Fitting an antibody to a MarR family regulator

The site on this MarR family DNA-binding transcriptional regulator from Micrococcales poses a problem of mixed chemistry. Its helices and loops present acidic side chains alongside arginines and small nonpolar patches, and a binder must compensate for the water it displaces from each charge it covers. The binder here is an antibody Fv.

Target: MRKAATMMERHADAVVARATGVSLGQYMVLSVVHARTGPVTQQAIADRLGLTKGTVSRLLDGARRAGHAETAPSETSRRERVVTLTPAGRAVVDAADVAMLGSEMATFAMREPALAATMVEGLHALIASLEEAD

Starting design: VH: QVQLVQSGAEVKKPGSSVKVSCKTSGGRLRNFFINWVRQAPGQGPEWMGRVNLEYGTTNYAQKFQGRITITADKSTSTAYMELSSLTSEDTAIYYCARSSSFPDYSRFYYWGQGTLVTVSS VL: QSVLTQPPSASGTPGQRVTISCSGSSSLNLGNYVNWYQHLPGTAPKLLMSSYNHRPSGVPARFSGSKSGTSASLAISGLRSEDEADYYCASEDVKTDSTVFGGGTKLTVL

A model of the two together, with the target as the first chain:
């Protein structure tokens, strides 16, 4: 299971980097912001991705330097910063989304739909079981 | 075992506010949400919002924006939901429910016992 | 506002199989995160099915779930009188990061 997850992440990173020049981590952070209506806190991004706030902060530093994202103090919390995308950041997410539709993972799911569905069912059941075990 | 214990029933007048508490205990996770869900007689459940108990960040249902405030006191593991400008349509049982902060925010394994709030003149 | 749609009622006799549907708008993305709750009046809702098809500990095997596109279904086989309850689906709205419940289905066991 760990080997498969690692290979999937490496493949997705290569697809995203080839299409956009950003890492998978940066794409995932930008995608969370892109999908939301309104400003998004760094903690909300961390929660959605299952990452630490420190990891999200580091990825956002890279995105800010590349001109893809901006941060500002939250109006509702002095300890929080909110994140927004620039036009360039939105374009990166759109391009990566398109590129991921052509990935081997997407192509595999189209060739082997019953097998892919069984794999997804098994993974969701495992995740639910781990949450129940708290 | 994870447990959620809520404050007792309340009777309120129209135009006033109510504040319901939800004290959590048990479990190994420290980063989780406390959700507020209400159910009026003859109606389905209605999600009102949530707070991250560890970090205090909130998300409110659009319907309640401007009337709801959800807070967290990490030191006592207690969440609070305050609803203002009450009308008779706010008469319901108010539940708190715990969800994981990752990956599914809508999966509520643990619920409080409920708090009846009655709004009458 | 995102909406989950359920039939308002369902019924069956003991031993029958009953299904309850749940459908949503495209913004709800009912793919993999559909949860089902059983609700008896006077008690808190109980998580009956998670991730559309996972049974929590203590839920009988006669309960099962499935999904297709933006729709999910709960099935109860070998219907028993104790299954008479309200049933709700729930999911996330990814645009607002909110939780949405269906309007509910009242199951009557004849």
């Amino acid at each position: 299971m760990r080997k498969a997850a690692t290979m999937m992440e490496r493949h997705a990173d290569a697809v995203v980097a080839r299409a956009t020049g950003v890492s998978l981590g940066q794409y995932m952070v930008l995608s969370v912001v892109h999908a939301r209506t309104g400003p998004v806190t760094q903690q909300a991004i961390a929660d959605r991705l299952g990452l630490t706030k420190g990891t999200v902060s580091r990825l956002l530093d890279g995105a800010r330097r590349a001109g893809h994202a901006e941060t500002a103090p939250s109006e509702t919390s002095r300890r929080e910063r909110v994140v927004t995308l620039t036009p360039a950041g939105r374009a990166v997410v759109d391009a990566a989304d398109v590129a991921m539709l052509g990935s081997e993972m997407a192509t595999f799911a189209m060739r082997e739909p019953a097998l892919a569905a069984t794999m997804v069912e098994g993974l969701h059941a495992l995740i639910a079981s781990l949450e129940e075990a708290d | 075992q994870v447990q959620l214990v809520q404050s007792g029933a309340e009777v309120k007048k129209p135009g006033s506010s109510v504040k319901v508490s939800c004290k959590t205990s048990g479990g190994r996770l420290r980063n989780f949400f406390i959700n507020w869900v209400r159910q009026a007689p003859g109606q389905g459940p209605e999600w009102m919002g949530r707070v991250n108990l560890e970090y205090g960040t909130t998300n409110y249902a659009q319907k309640f924006q401007g009337r709801i405030t959800i807070t967290a006191d990490k030191s006592t593991s207690t969440a609070y939901m305050e609803l203002s400008s009450l009308t008779s349509e706010d008469t319901a049982i108010y539940y708190c429910a715990r969800s994981s902060s990752f990956p599914d925010y809508s999966r509520f394994y643990y619920w409080g016992q409920g708090t009846l709030v009655t709004v009458s003149s | 506002q995102s909406v989950l749609t359920q039939p308002p009622s369902a019924s069956g006799t003991p031993g029958q199989r009953v299904t309850i549907s749940c459908s949503g708008s495209s913004s709800l993305n009912l793919g993999n995160y559909v949860n089902w709750y059983q609700h008896l009046p006077g008690t808190a809702p109980k998580l009956l099915m998670s991730s559309y098809n996972h049974r929590p500990s203590g839920v009988p095997a006669r309960f099962s779930g499935s999904k297709s596109g933006t729709s999910a279904s709960l099935a109860i086989s070998g219907l028993r009188s104790e299954d008479e309850a309200d049933y709700y689906c729930a999911s996330e709205d990814v645009k607002t990061d909110s939780t949405v419940f269906g309007g509910g289905t009242k199951l009557t066991v004849l």

All structures and outcomes below are computed, not measured. Binder residues are marked heavy or light, unmarked residues belong to the target, and numbering runs sequentially along each chain. Each variant is made from the incumbent, the best design so far.

1. Is the variant with heavy F to M at position 33, heavy Y to F at 55 and heavy D to E at 104 a stronger predicted binder than the starting design? Prediction: No, weaker. Heavy M33 and F55 still lie against D47 and Q43, respectively, while heavy 104 loses a marginal contact with E131. Elsewhere, light N32 loses its hydrogen bond to H124 and light Y52 gains one to E121. These small shifts do not clearly explain the decline.

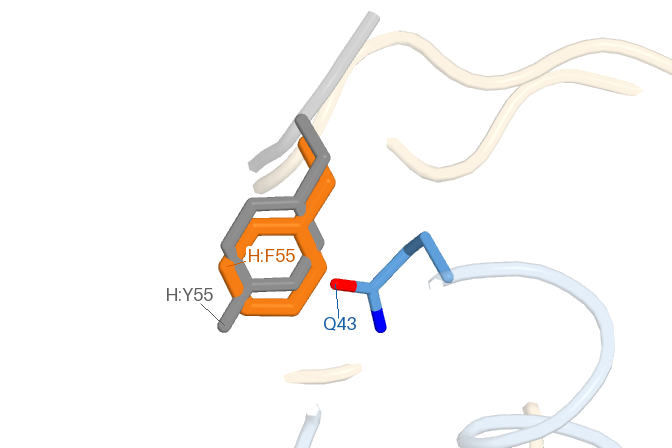
Heavy Y to F at position 55 is shown with Q43, with the old side chain gray, the new one orange and the target blue. These views use one predicted model apiece and draw its polar contacts as dashes; the text follows the consensus of the predictions, so the two can differ.

2. With heavy R to N at position 98, heavy F to T at 102 and light S to K at 57, is modelled binding tightened or loosened? Prediction: Loosened, by the look of it. Heavy 98 gives up its salt bridge to D134. The ring of heavy F102 covers R48, L49 and G50, whereas threonine only grazes R48 and E131. Light 57 keeps its backbone hydrogen bond to E132, so the heavy mutations are the likelier cause.

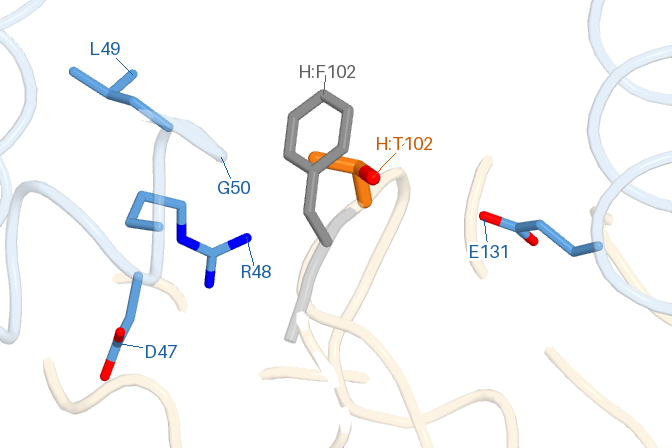
Heavy F to T at position 102 is shown with D47, R48, L49, G50 and E131.

3. Rank heavy N to S at position 59, heavy Y to V at 109 and light N to D at 32 against the incumbent: which design should bind more strongly? Prediction: Neither; they look equivalent, and the incumbent stays. Heavy 59 loses a faint contact with R36, heavy 109 leaves E132, and light 32 touches H124 without its former hydrogen bond. A new hydrogen bond from heavy S100 to E131 may compensate.

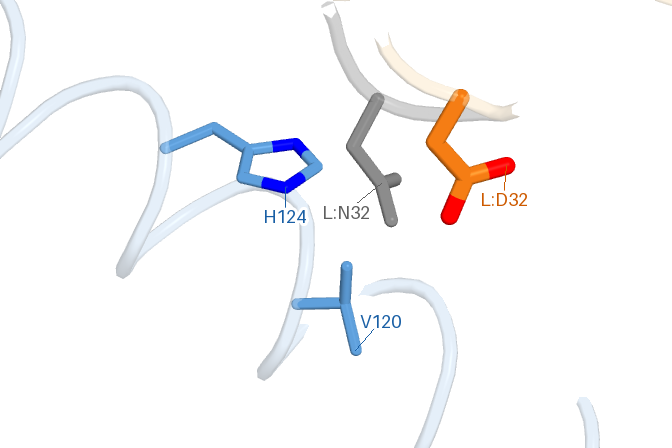
Light N to D at position 32 is shown with V120 and H124.

4. Is the variant with heavy L to Y at position 29, heavy R to H at 107 and heavy Y to K at 109 predicted to strengthen or weaken binding? Prediction: To weaken it greatly. In the incumbent, these residues meet D134, E131 and E132, respectively. The variant cannot be placed reliably, so its contacts are unknown, but a short, mostly neutral histidine is unlikely to replace arginine's salt bridge to E131.

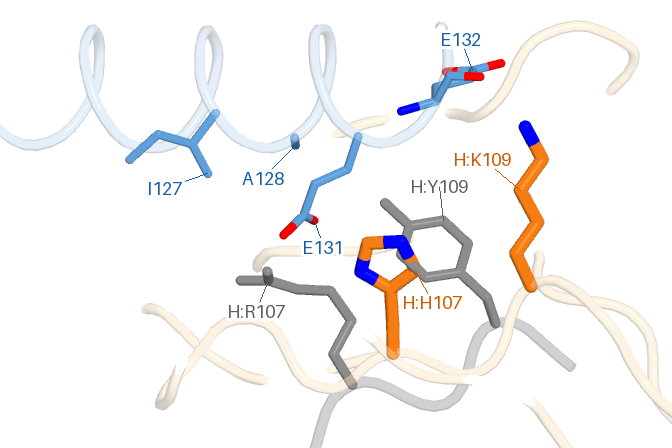
Heavy Y to K at position 109 and R to H at 107 are shown with I127, A128, E131 and E132.

5. If heavy N to G at position 59, heavy S to D at 101 and heavy Y to D at 109 were adopted, would they be worth keeping? Prediction: No, computed binding declines sharply, and the binding geometry is uncertain. Heavy S101 and Y109 originally rest against D47 and E132, so aspartates there would plausibly be repelled.

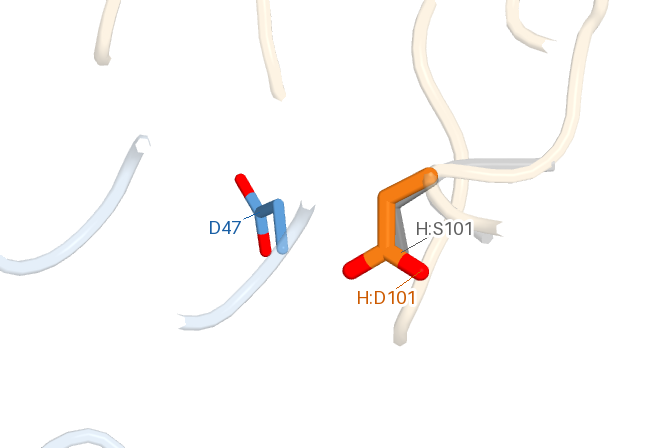
Heavy S to D at position 101 is shown with D47, with the variant overlaid on the earlier design's pose.

6. Is the variant with heavy L to Q at position 29, heavy R to I at 98 and light S to D at 50 a stronger predicted binder than the incumbent? Prediction: No, far weaker. No dependable complex emerges to show why. Both heavy mutations replace partners of D134, and isoleucine cannot form a salt bridge. Light 50, a framework position that skims A128, may also accommodate charge poorly.

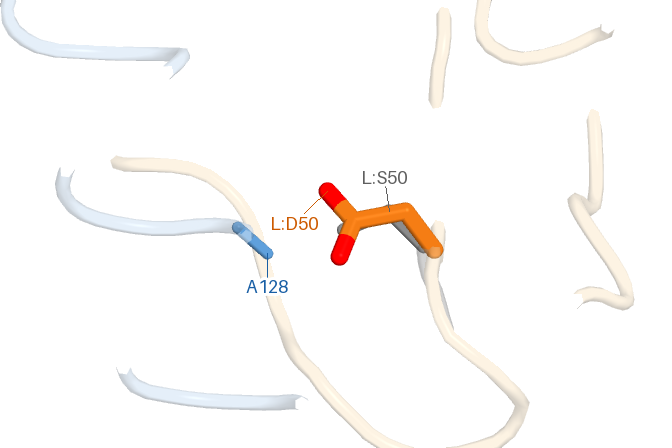
Light S to D at position 50 is shown with A128, with the variant overlaid on the earlier design's pose.

7. With heavy L to K at position 29, heavy P to V at 103 and light Y to T at 33, is modelled binding tightened or loosened? Prediction: Tightened, by the look of it, and this variant becomes the incumbent. Heavy V103 keeps proline's nonpolar contact with I127 and also reaches E131, while light Y52 gains a hydrogen bond to E121. Heavy 29 and light 33 let go of D134 and H124, respectively. The gains may outweigh those losses, but no single mutation can be credited.

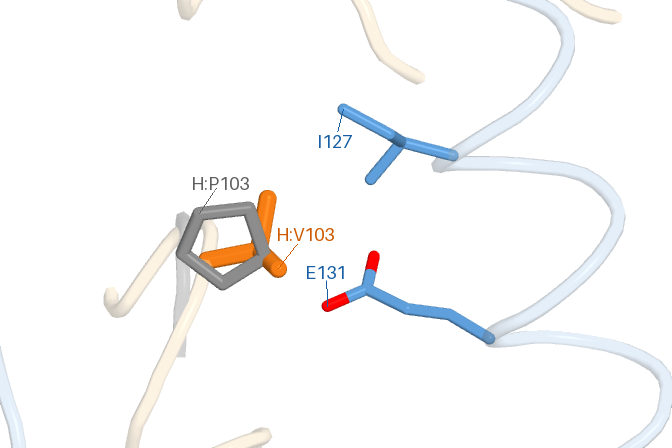
Heavy P to V at position 103 is shown with I127 and E131.

8. Rank heavy Y to A at position 105, heavy R to Y at 107 and heavy Y to R at 109 against the incumbent: which design should bind more strongly? Prediction: The incumbent, by a wide margin. Heavy 105 leaves R48, and heavy 107 trades its E131 salt bridge for glancing contacts. Heavy Y109 in this incumbent hydrogen-bonds to the A128 backbone and lies along E131 and E132; arginine retains only E132. The reduced hold on this helix probably matters.

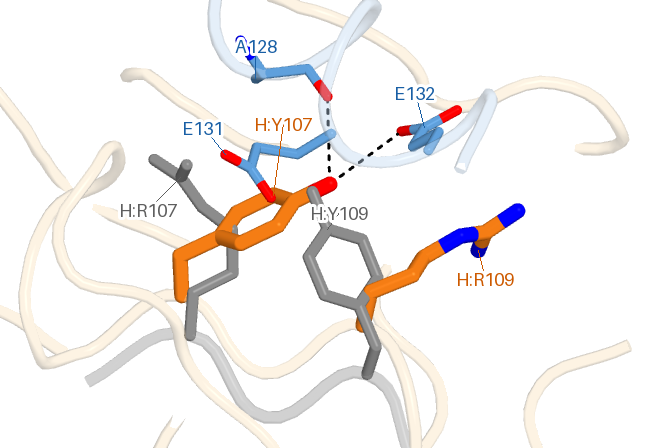
Heavy Y to R at position 109 and R to Y at 107 are shown with A128, E131 and E132.

9. Is the variant with heavy R to N at position 28, heavy Y to V at 109 and light R to Y at 55 predicted to strengthen or weaken binding? Prediction: To weaken it. Heavy R28 now supplies a salt bridge to D134, which asparagine exchanges for packing and a backbone hydrogen bond with E131. Heavy V109 only brushes E132, and heavy R107 loses its bridge to E131. Light 55 has no lasting contact either way, which points toward the heavy mutations.

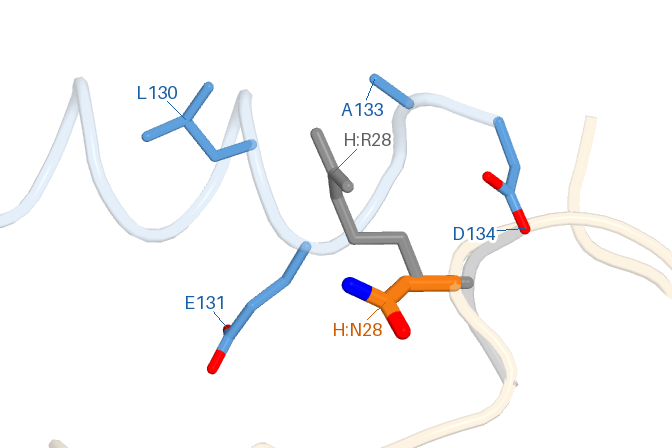
Heavy R to N at position 28 is shown with L130, E131, A133 and D134, with the old binder overlaid on the new pose.

10. If heavy V to P at position 103, heavy Y to G at 105 and light V to I at 94 were adopted, would they be worth keeping? Prediction: Yes, computed binding improves, and all three pass into the new incumbent. The restored proline touches I127 and E131 as valine does, heavy 105 loses its contact with R48, and light 94 remains at the fringe of A35 and R36. The contacts do not explain the gain; proline and glycine may favor a suitable loop shape.

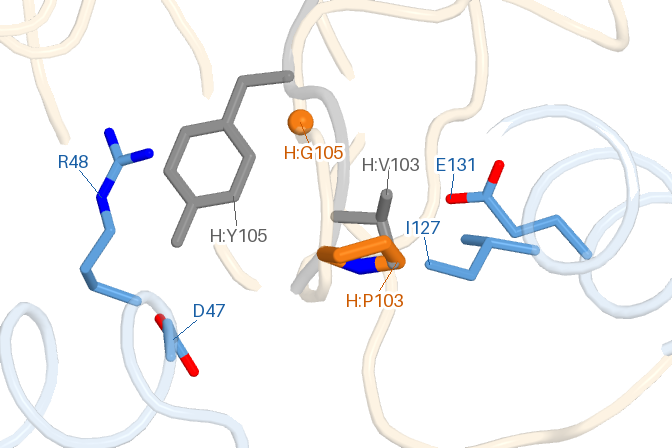
Heavy V to P at position 103 and Y to G at 105 are shown with D47, R48, I127 and E131.

11. Is the variant with heavy Y to D at position 55, heavy F to I at 102 and heavy P to Y at 103 a stronger predicted binder than the incumbent? Prediction: No, far weaker, and its placement is unresolved. The mutations remove the rings that meet Q43 and the R48 to G50 stretch, and put a bulky side chain where proline fits against I127. Lost packing and crowding are both plausible.

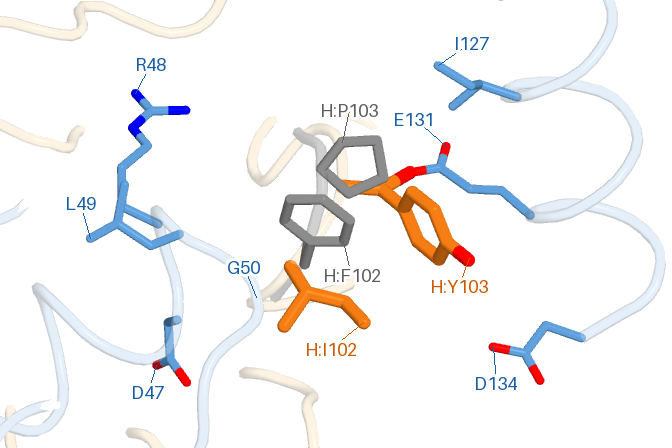
Heavy P to Y at position 103 and F to I at 102 are shown with D47 to G50, I127, E131 and D134.

12. With heavy S to E at position 101, light S to R at 51 and light N to T at 53, is modelled binding tightened or loosened? Prediction: Greatly loosened, it appears. Light 51, previously peripheral, gains packing along the helix and a salt bridge to E131. However, light 53 loses its hydrogen bond to E121, heavy P103 leaves I127 and E131, and the bridge from heavy R28 to D134 breaks. Heavy E101 also retains little contact with D47, perhaps through repulsion.

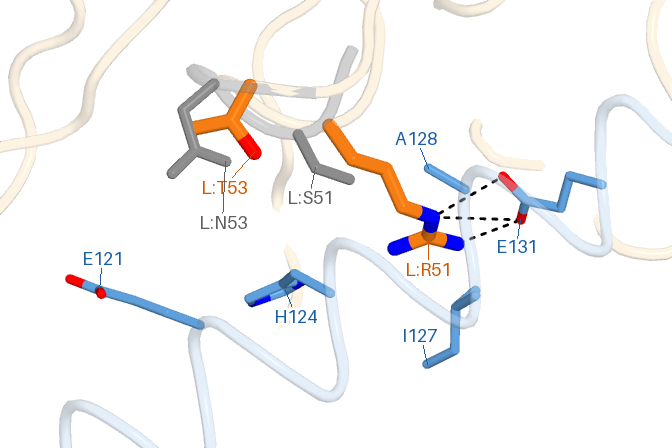
Light S to R at position 51 and N to T at 53 are shown with E121, H124, I127, A128 and E131.

13. Rank heavy Y to W at position 55, heavy S to D at 101 and light Y to K at 52 against the incumbent: which design should bind more strongly? Prediction: The incumbent, by far. Heavy W55 keeps the Q43 contact and light K52 adds a salt bridge to E121. Yet heavy D101 scarcely meets D47, heavy F102 slips off L49 and G50, and heavy R28 loses its bridge to D134. An acid facing D47 is again suspect, though never tested alone.

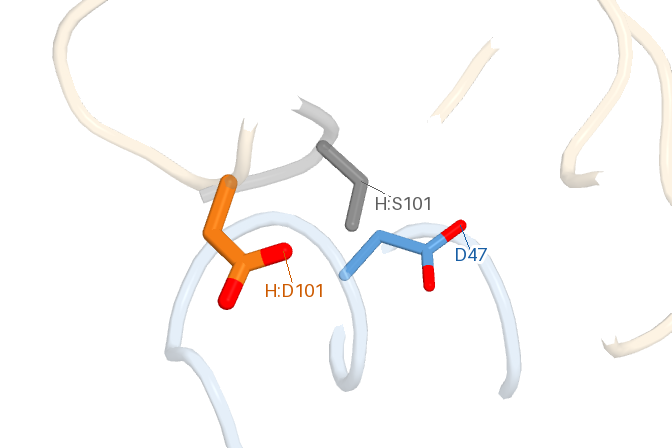
Heavy S to D at position 101 is shown with D47.

14. Is the variant with heavy R to K at position 107, heavy Y to N at 110 and light P to N at 56 predicted to strengthen or weaken binding? Prediction: To weaken it. Lysine preserves the E131 salt bridge, heavy 110 loses a slight contact with E132, and light 56 keeps one. The cost may be indirect: the bridges from heavy R28 to D134 and light D97 to R48 disappear, as does the hydrogen bond from heavy Y109 to A128.

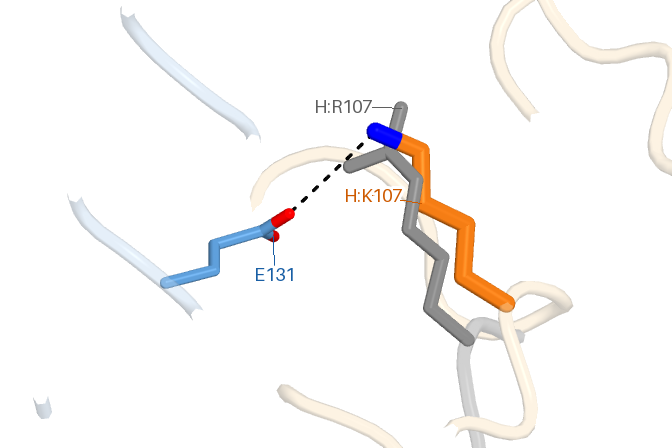
Heavy R to K at position 107 is shown with E131.

15. If heavy Y to F at position 55, heavy S to H at 100 and heavy P to A at 103 were adopted, would they be worth keeping? Prediction: No, computed binding declines steeply. Heavy F55 still meets Q43, and heavy 100 stays marginal. Heavy A103 keeps E131 but loses I127, and neighboring heavy F102 loses L49. Alanine may be too small to support this nonpolar packing.

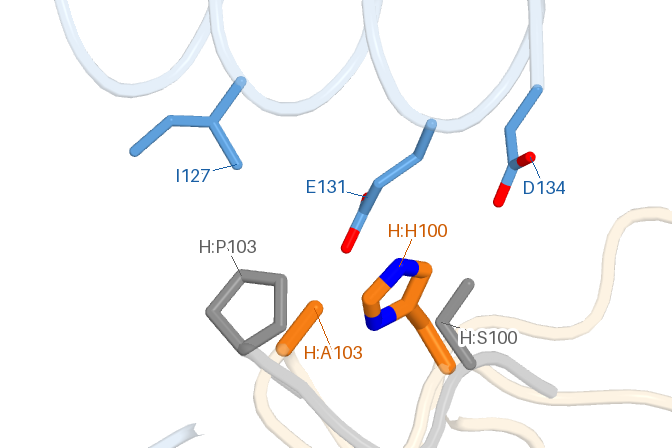
Heavy P to A at position 103 and S to H at 100 are shown with I127, E131 and D134.

16. Is the variant with heavy Y to L at position 55, heavy T to V at 57 and heavy F to Y at 102 a stronger predicted binder than the incumbent? Prediction: No, far weaker. Heavy 55 and 57 lose hydroxyl groups beside polar Q43, while heavy 102 gains one where its ring meets R48 to G50. Mismatched polarity is possible, but there is no trustworthy pose to check it against.

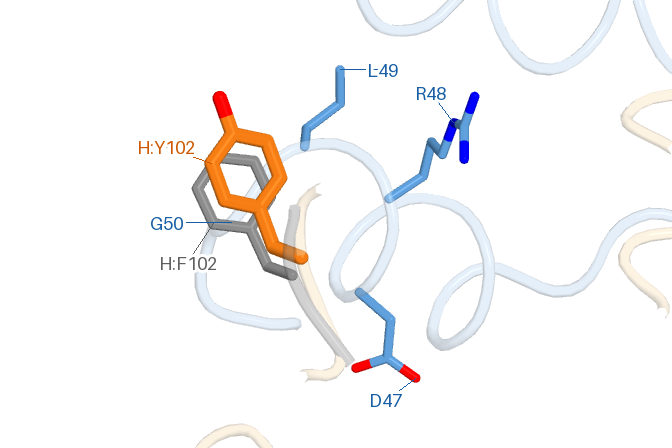
Heavy F to Y at position 102 is shown with D47, R48, L49 and G50.

The best design is variant 10, predicted to bind far more strongly than the start. It carries heavy L to K at position 29, heavy Y to G at 105, light Y to T at 33 and light V to I at 94.

Final design: VH: QVQLVQSGAEVKKPGSSVKVSCKTSGGRKRNFFINWVRQAPGQGPEWMGRVNLEYGTTNYAQKFQGRITITADKSTSTAYMELSSLTSEDTAIYYCARSSSFPDGSRFYYWGQGTLVTVSS VL: QSVLTQPPSASGTPGQRVTISCSGSSSLNLGNTVNWYQHLPGTAPKLLMSSYNHRPSGVPARFSGSKSGTSASLAISGLRSEDEADYYCASEDIKTDSTVFGGGTKLTVL

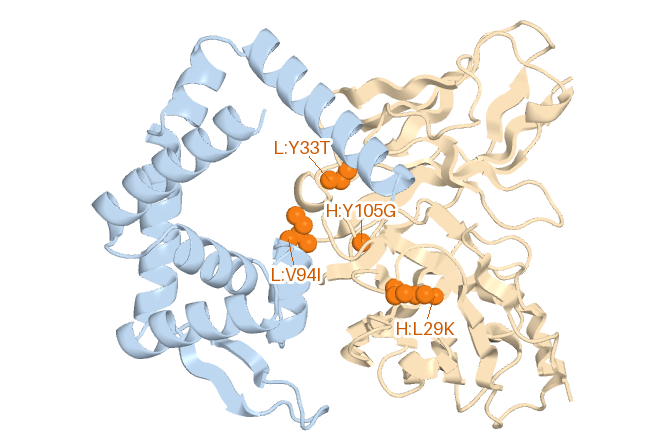
The final complex is shown with the target pale blue, the binder pale orange and the side chains that differ from the start as orange spheres.

Because the mutations come in groups, what this target wants at any one position is an inference. The predictions favor complementary charges: arginines at heavy 28 and 107 for D134 and E131, with light E92 and D97, never varied, facing R48 and the latter also R36. For packing, they favor phenylalanine at heavy 102 against R48 to G50, and compact, nonpolar proline or valine at heavy 103 against I127. Around these sit a small neutral serine at heavy 101, tyrosines at heavy 55 and 109, and hydrogen bonds from heavy N52 to D47 and light N53 to E121. The tyrosines at heavy 105 and light 33 appear dispensable.

The predictions disfavor an acid at heavy 101, either charge at heavy 109, replacement of heavy F102, and very small or bulky residues at heavy 103. They also disfavor adding a salt bridge when established packing is lost along with it.